# Mutating a nanobody against a DUF503 protein from Bacillales

The target is a DUF503 domain-containing protein from Bacillales, possibly just one domain of the full protein.

Target sequence: MIIGTMTCHCRVPASTSLKDKRRVIKSVITRIKNRYNVSIAEVDMQDHQQLATIGMGVVANTKKQVERELNFALKVLDGEHELEVLSVDHWVG

The binder is a 114-residue nanobody, numbered sequentially along the chain rather than by an antibody scheme.

Starting nanobody: QVQLQESGGGLVQAGGSLRLSCAASGSISSNAIMGWYRQAPGKQREFVAISVGDVTIYAGSVKGRFTISRDNAKNTVYLQMNSLEPEDTAVYYCNVENNGVLYWGQGTQVTVSA

The two are predicted to dock like this:
């Protein structure tokens, strides 16, 4: 059993309110949940109007499969025009 | 309403160090985001580092070499840049978000020669 995670530190630069930030974060999380078998949530900075920390996790039989699913989800984050991914902390066990 | 003044840029040899400063005039919340982005010629602006409250976040390419620090009494953010490489050559911009409003400095040139 292999477990992998990504912790993604993100910024919504155009956001002027918590509601604006949460709209963008909820949208991207929903898109990832609809396409991939990834556990995903905002895990820190919930009260900041521009910053969000998104945690993602995958359990699979192989390291290759874990990394593939996480990288698919990360591409969705990278492709969102309203979202800037600042850094990613990656761990595979 | 907020004006930003960067300083500390210049020419340095690879392996050297520079310290950038950005002072903000006007009223700044202690919980404002203060930080640094950079832009090399012909490239998109990229994130370098930010400070907000007790949290610091660094781009992967500078982690371990650059240190952001902040003096809230002076409304000033600093970027200590160690072990500089030619790839760090760019205009460095101070960036502040205060109460939903985003401010940019005019930039300071950092040039790292081989």
């Amino acid at each position: 059993m292999i477990i992998g995670t990504m912790t993604c530190h993100c910024r919504v630069p155009a956001s002027t309110s918590l509601k604006d930030k949460r709209r963008v974060i909820k949208s991207v999380i929903t898109r990832i949940k609809n396409r991939y078998n990834v556990s995903i949530a905002e895990v820190d900075m919930q009260d900041h109007q521009q910053l969000a920390t998104i945690g993602m996790g995958v359990v699979a039989n192989t390291k290759k499969q874990v990394e593939r699913e996480l990288n698919f989800a990360l591409k969705v984050l990278d492709g969102e025009h309203e979202l800037e991914v600042l850094s990613v902390d990656h761990w595979v066990g | 309403q907020v004006q930003l003044q960067e300083s500390g840029g210049g020419l340095v040899q690879a392996g050297g160090s520079l310290r950038l400063s950005c002072a903000a005039s006007g009223s700044i919340s202690s919980n404002a985001i203060m930080g640094w982005y950079r832009q090399a010629p012909g490239k998109q602006r990229e994130f370098v580092a930010i400070s907000v409250g007790d949290v610091t976040i660094y781009a992967g390419s500078v982690k371990g070499r650059f240190t952001i620090s902040r003096d809230n009494a002076k409304n000033t953010v600093y970027l200590q840049m160690n072990s500089l490489e030619p790839e760090d050559t760019a205009v460095y911009y101070c960036n502040v978000e205060n109460n939903g409003v985003l401010y940019w400095g005019q930039g300071t040139q950092v040039t790292v020669s081989a």

The site on the target combines strand residues (His9, Arg11, Leu51, Glu84, Leu86, Ser87 and Asp89) with loop residues (Pro13, Ser15, Thr16, Met45, His48, Gln49 and Gln50). Nothing here is measured: every structure and outcome comes from a prediction model.

At the start, the nanobody's Ile33 in CDR1 lies against the target's Arg11, His48 and Leu51. In CDR2, Ile50 and Val52 meet target Leu51, while Ile57 covers target His9 and Leu86. In CDR3, Asn95 hydrogen-bonds to target Arg11, and Glu97 engages target Gln49 and Gln50. The framework joins in too: Tyr37 hydrogen-bonds to the target's Arg11 and Glu84, Phe47 rests on its Leu86, and Lys63 forms a salt bridge with its Asp89.

Each step mutates the incumbent, the best design so far, and is judged against it.

## Step 1: Val101Ile

Val101Ile seems to leave predicted affinity intact. Neither side chain at this CDR3 position keeps steady contact with the target, so the extra methylene has little to act on. The neighboring binder Leu102 settles against target Pro13, without evident benefit. The starting design remains the incumbent.

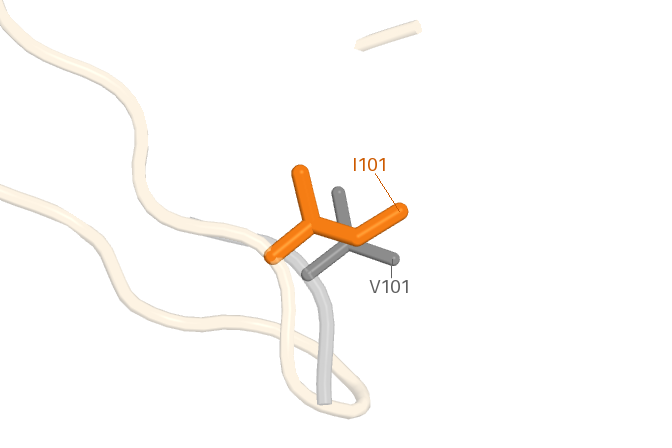
Val101Ile, with the old side chain gray and the new one orange; target residues, blue in these close-ups, are too distant to appear here. Here and below, any dashes link polar atoms that lie close in one sampled model; the text follows the consensus of the predictions, so the two can differ.

## Step 2: Tyr58Val/Glu97Thr

For Tyr58Val/Glu97Thr, the model computes much weaker binding and cannot place the nanobody reliably. In the incumbent, Tyr58 of CDR2 only grazes target Leu86 and Ser87, whereas Glu97 hydrogen-bonds to target Gln49 and lies against Gln50. Threonine may be too short to reach those glutamines, but the mutations cannot be separated. Both are dropped.

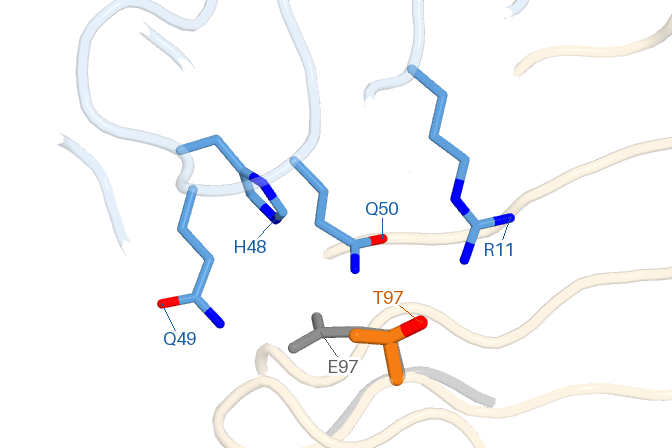
Glu97Thr, superimposed on the earlier design's pose, with target Arg11, His48, Gln49 and Gln50.

## Step 3: Ile57Val/Tyr58Leu

With Ile57Val/Tyr58Leu on the binder, predicted affinity falls far below the incumbent's. No dependable pose emerges, so we can only reason from the old contacts. Valine would remove a methyl group from a CDR2 side chain that covers target His9 and Leu86, and leucine replaces a ring at the edge of the site. This step alone cannot assign the blame, and the incumbent stands.

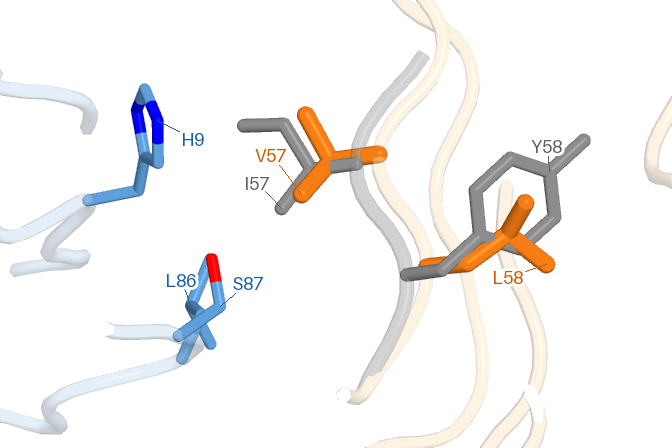
Ile57Val/Tyr58Leu, overlaid on the earlier design's pose, with target His9, Leu86 and Ser87.

## Step 4: Val52Gly

Val52Gly appears to diminish modelled affinity. The CDR2 valine leans on target Leu51, while glycine makes no lasting contact. Binder Ile33 also loses its packing against target Arg11. New contacts from binder Val55 to target Met45 and from binder Leu102 to target Pro13 evidently do not compensate. Removing the side chain entirely may both uncover Leu51 and loosen the loop. The mutation is not kept.

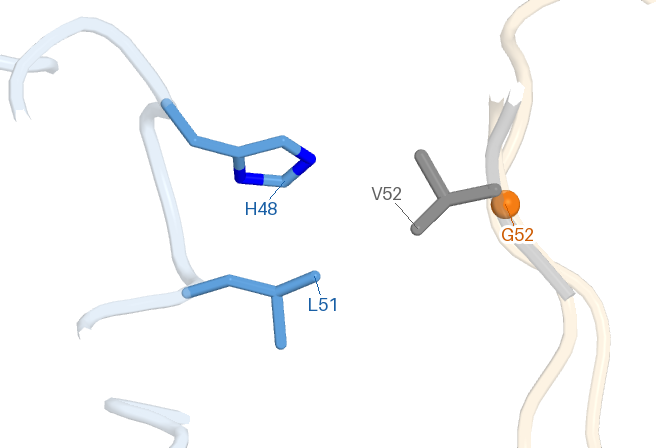
Val52Gly beside target His48 and Leu51.

## Step 5: Tyr58Leu

Computed binding for Tyr58Leu is essentially unaltered. Tyrosine brushes target Leu86 and Ser87, and leucine brushes only Ser87, so the aromatic ring seems dispensable. The incumbent stays, but we learn something about step 3: its collapse probably comes from Ile57Val, alone or in combination.

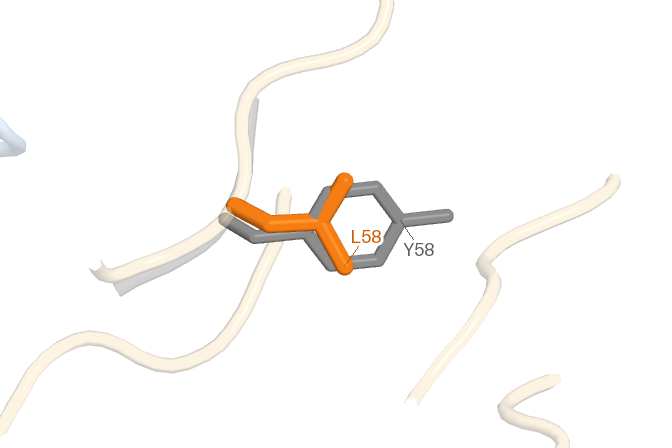
Tyr58Leu, with no target residue near enough to be drawn.

## Step 6: Ile57Val/Asn95Pro

The Ile57Val/Asn95Pro variant has sharply lower predicted affinity than the incumbent, and its placement is uncertain. Besides shortening the side chain over target His9 and Leu86, it removes the CDR3 amide that hydrogen-bonds to target Arg11. Proline also constrains the backbone and cannot donate a backbone hydrogen bond. Either mutation could be responsible, and neither is retained.

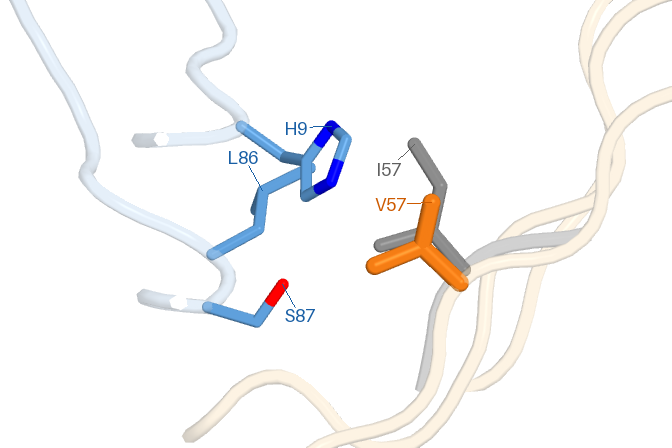
Ile57Val, mapped onto the earlier design's pose, with target His9, Leu86 and Ser87.

## Step 7: Ile50Leu

Ile50Leu seems to enhance predicted affinity. In CDR2, isoleucine sits firmly on target Leu51, whereas leucine makes only light contact with the target's Arg11, Leu51 and Leu86. These contacts do not obviously explain a gain. Moving the branch one carbon outward may simply suit the space between those residues better. This variant becomes the incumbent.

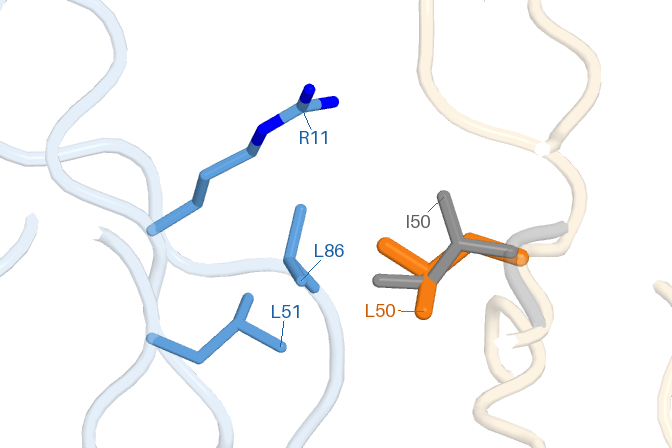
Ile50Leu among target Arg11, Leu51 and Leu86.

## Step 8: Ile33Ala/Leu50Gly

Ile33Ala/Leu50Gly gives far weaker computed binding, with no trustworthy arrangement of the complex. Binder Ile33 had covered target Arg11, His48 and Leu51, and binder Leu50 had lightly touched an overlapping patch. Truncating both presumably leaves a hollow over target Leu51, though their separate shares are unknown. The incumbent is unchanged.

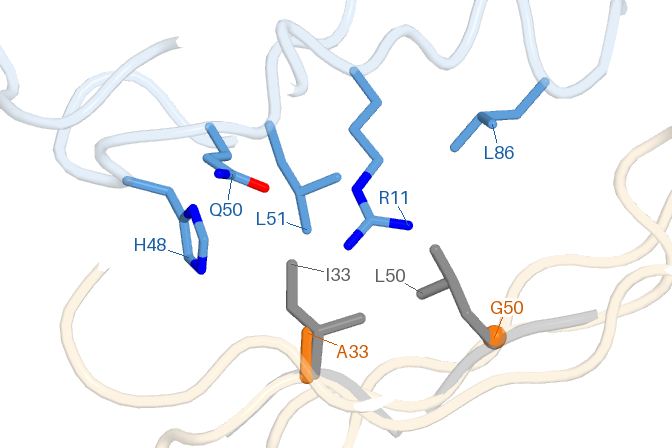
Ile33Ala/Leu50Gly, superimposed on the earlier design's pose, with target Arg11, His48, Gln50, Leu51 and Leu86.

## Step 9: Ile33Thr/Ala59Leu

With Ile33Thr/Ala59Leu, predicted affinity drops relative to the incumbent. Threonine only skims target Arg11 and Gln50, giving up the isoleucine's packing on Arg11, His48 and Leu51. At CDR2 position 59, leucine touches target Leu86 as faintly as alanine does. The smaller, more polar residue at 33 is the likelier cause, although it is not tested alone. Both mutations are discarded.

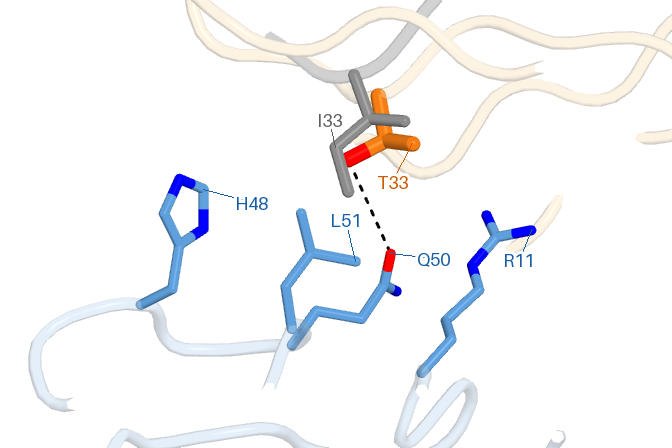
Ile33Thr with target Arg11, His48, Gln50 and Leu51.

## Step 10: Ile57Val/Glu97Gln

Ile57Val/Glu97Gln is predicted to diminish affinity severely, and the model finds no convincing pose. In the incumbent, Glu97 lies against target Gln50; glutamine would keep its length but remove its charge. Since Ile57Val, over target His9 and Leu86, has already accompanied similar collapses, we cannot conclude that the charge matters. The variant is set aside.

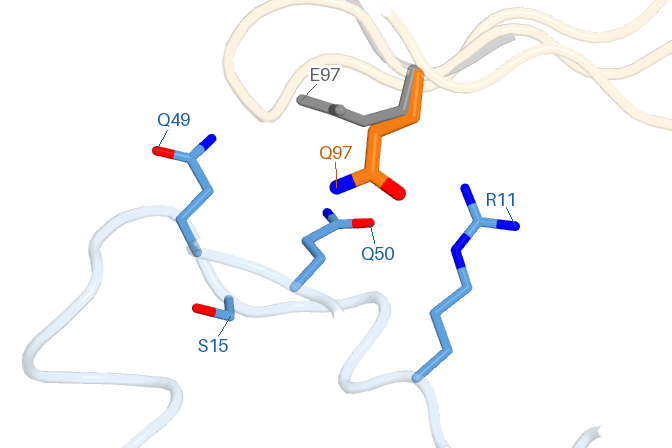
Glu97Gln, overlaid on the earlier design's pose, with target Arg11, Ser15, Gln49 and Gln50.

## Step 11: Asn95Asp

Asn95Asp yields weaker computed binding. The hydrogen bond to target Arg11 becomes a salt bridge, and binder Val55 gains contact with target Met45, so the contacts alone would suggest an improvement. One possibility is that shielding a carboxylate from water costs more than the ion pair returns, especially with target Glu84 in the same region. Asparagine stays.

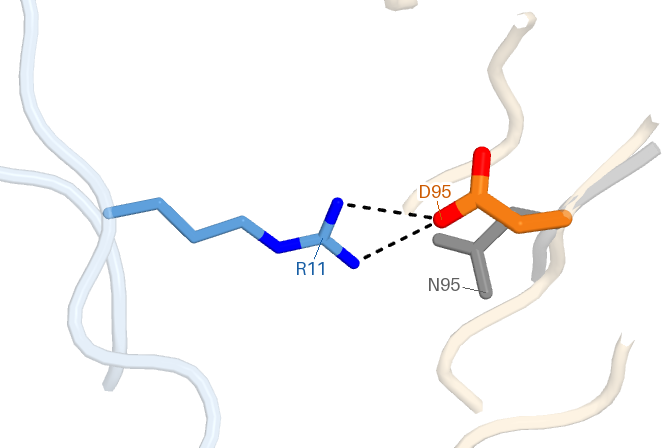
Asn95Asp facing target Arg11.

## Step 12: Glu97Thr/Gly100Gln

Carrying Glu97Thr/Gly100Gln, the binder falls far behind the incumbent in predicted affinity and cannot be positioned with any certainty. Both mutations are in CDR3. Threonine shortens the residue that meets target Gln50, while glutamine adds bulk where glycine passes close to target Thr16 and Gln49. Lost reach, crowding or an altered loop shape could each contribute. Neither mutation goes forward.

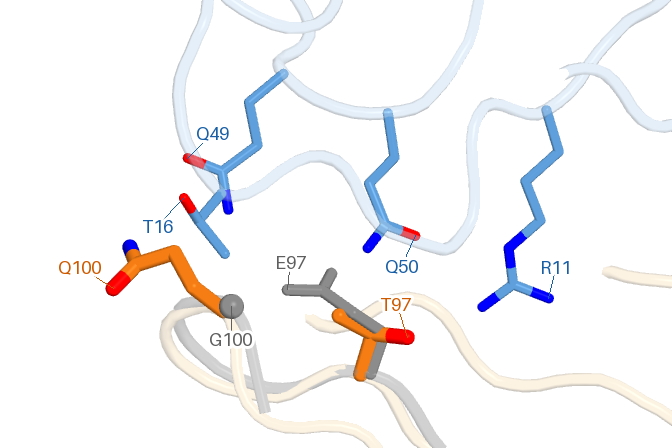
Glu97Thr/Gly100Gln, mapped onto the earlier design's pose, with target Arg11, Thr16, Gln49 and Gln50.

## Step 13: Ile57Leu/Leu102Pro

Ile57Leu/Leu102Pro appears to reduce modelled affinity. Leucine at 57 still meets target His9 but no longer covers Leu86, suggesting that shape matters here as well as size. In CDR3, proline gives up the faint contact that Leu102 makes with target Arg11. Binder Glu97 gains a salt bridge to that arginine, but the pair still loses overall, and the incumbent holds.

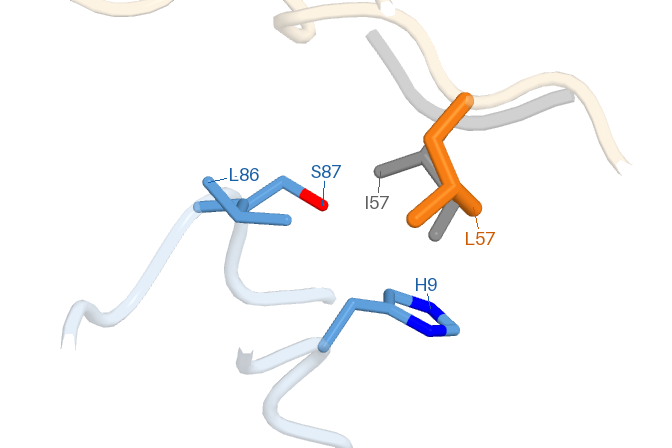
Ile57Leu with target His9, Leu86 and Ser87.

## Step 14: Tyr58Thr/Leu102Glu

The model computes about the same binding for Tyr58Thr/Leu102Glu as for the incumbent. Threonine grazes only target Ser87, much as leucine did at this position. Glutamate turns a marginal contact with target Arg11 into a salt bridge. Unless the mutations offset each other, that ion pair brings little net benefit. Neither is adopted.

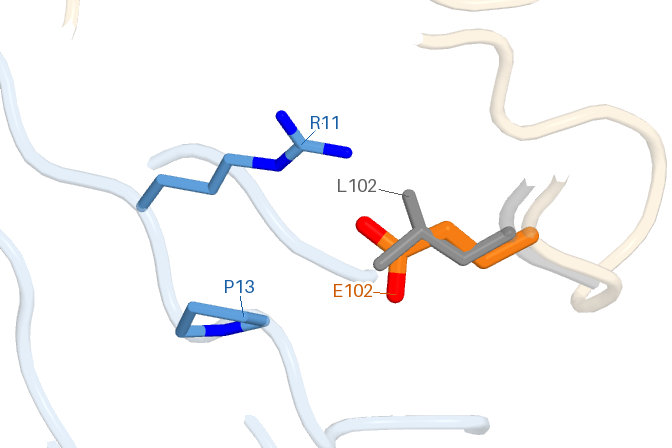
Leu102Glu near target Arg11 and Pro13.

## Step 15: Ala59Val/Asn95Asp

With Ala59Val/Asn95Asp, predicted affinity decreases relative to the incumbent. Valine, like alanine, hardly reaches target Leu86, and Asp95 again pairs with target Arg11. Binder Leu50 closes onto target Leu51, but binder Val52 loses its packing there and binder Ile33 pulls off target Arg11. Asn95Asp was unfavorable alone, so it may well account for this result. The incumbent remains.

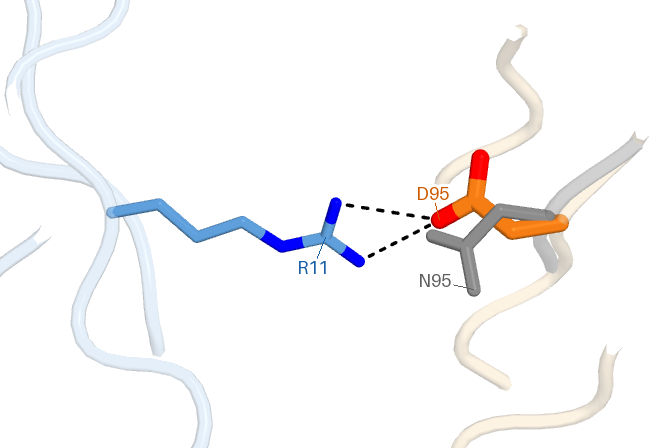
Asn95Asp beside target Arg11.

## Step 16: Val52Ala/Val55Thr

Val52Ala/Val55Thr seems to raise predicted affinity. Alanine trades the valine's packing on target Leu51 for light contact with His48 and Leu51. Further along CDR2, threonine rests against target Met45, which Val55 only skirts, and binder Leu50 now packs on target Leu51.

Unlike the glycine of step 4, alanine keeps a methyl group and a more restrained backbone, perhaps letting the loop settle without going slack. Neither mutation is isolated, so the credit belongs to the pair, and both enter the new incumbent.

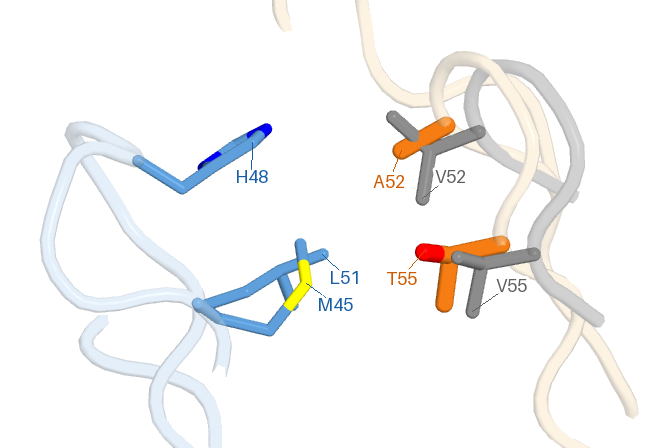
Val52Ala/Val55Thr with target Met45, His48 and Leu51.

## Step 17: Asp54Gly/Leu102Asn

Computed binding is tighter for Asp54Gly/Leu102Asn. Leu102 had only brushed target Arg11 and Pro13, whereas asparagine hydrogen-bonds to Arg11 and to the Pro13 backbone. An amide can both accept and donate, which suits an arginine next to a backbone carbonyl.

Position 54 in CDR2 has no steady target contact before or after, though glycine could ease the loop's turn. The new hydrogen bonds are the more visible explanation, but the mutations are only tested together. This variant takes over as the incumbent.

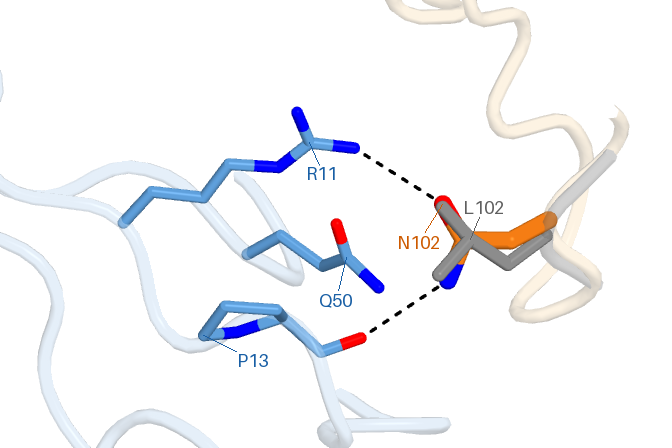
Leu102Asn with target Arg11, Pro13 and Gln50.

## Step 18: Leu50Ile/Ile57Thr

The Leu50Ile/Ile57Thr variant shows a large drop in predicted affinity. Binder position 50 still packs on target Leu51, and position 57 on target His9 and Leu86, so the contacts do not explain the loss. The first mutation reverses the favorable change of step 7, and the second puts a smaller, polar side chain against a leucine. Both may contribute, and the incumbent is retained.

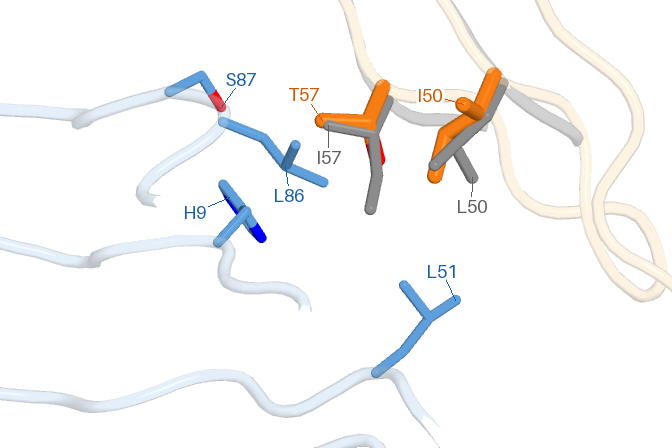
Leu50Ile/Ile57Thr with target His9, Leu51, Leu86 and Ser87.

## The best design

The best design is the incumbent from step 17, carrying Ile50Leu/Val52Ala/Asp54Gly/Val55Thr/Leu102Asn. It is predicted to bind far better than the starting nanobody, and the model is confident of its interface.

Final nanobody: QVQLQESGGGLVQAGGSLRLSCAASGSISSNAIMGWYRQAPGKQREFVALSAGGTTIYAGSVKGRFTISRDNAKNTVYLQMNSLEPEDTAVYYCNVENNGVNYWGQGTQVTVSA

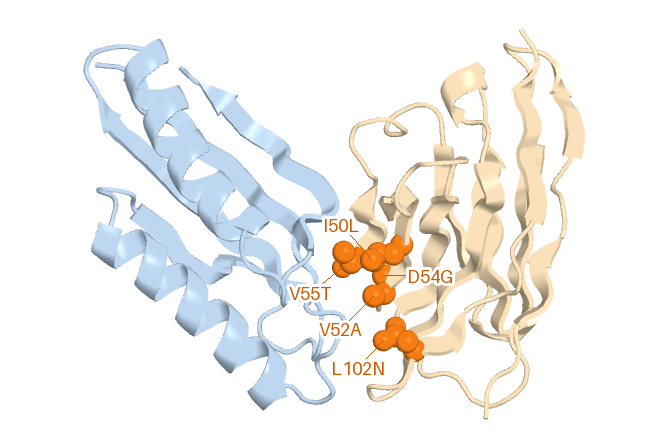
The whole final complex, with the target pale blue, the binder pale orange and the side chains that differ from the start as orange spheres.

## What this target wants from a binder

The predictions favor hydrophobic cover for the target's Leu51 and Leu86. On the binder, that means isoleucine at 33, leucine at 50 and isoleucine at 57, alongside framework Phe47. Every variant that changes Ile33 or Ile57 fares worse, though always in company with another mutation.

Around target Arg11, they favor neutral hydrogen-bonding side chains: Asn95 and Asn102, the latter also reaching the target's Pro13 backbone. Added salt bridges to this arginine never accompany a predicted gain. Binder Tyr37 also bonds to target Arg11 and Glu84, binder Lys63 pairs with target Asp89, and the binder's Asn31 backbone bonds to target His48, but none of these positions is probed by mutation.

In CDR2, the model prefers Ala52 together with Thr55, and accepts Gly54 alongside Asn102. Binder positions 58 and 101 tolerate some change. Glu97 is best left against target Gln50, although its role is never isolated. The predictions argue against glycine at 52, aspartate at 95, proline in CDR3 as tried here, and any trimming of the hydrophobic side chains at 33, 50 and 57.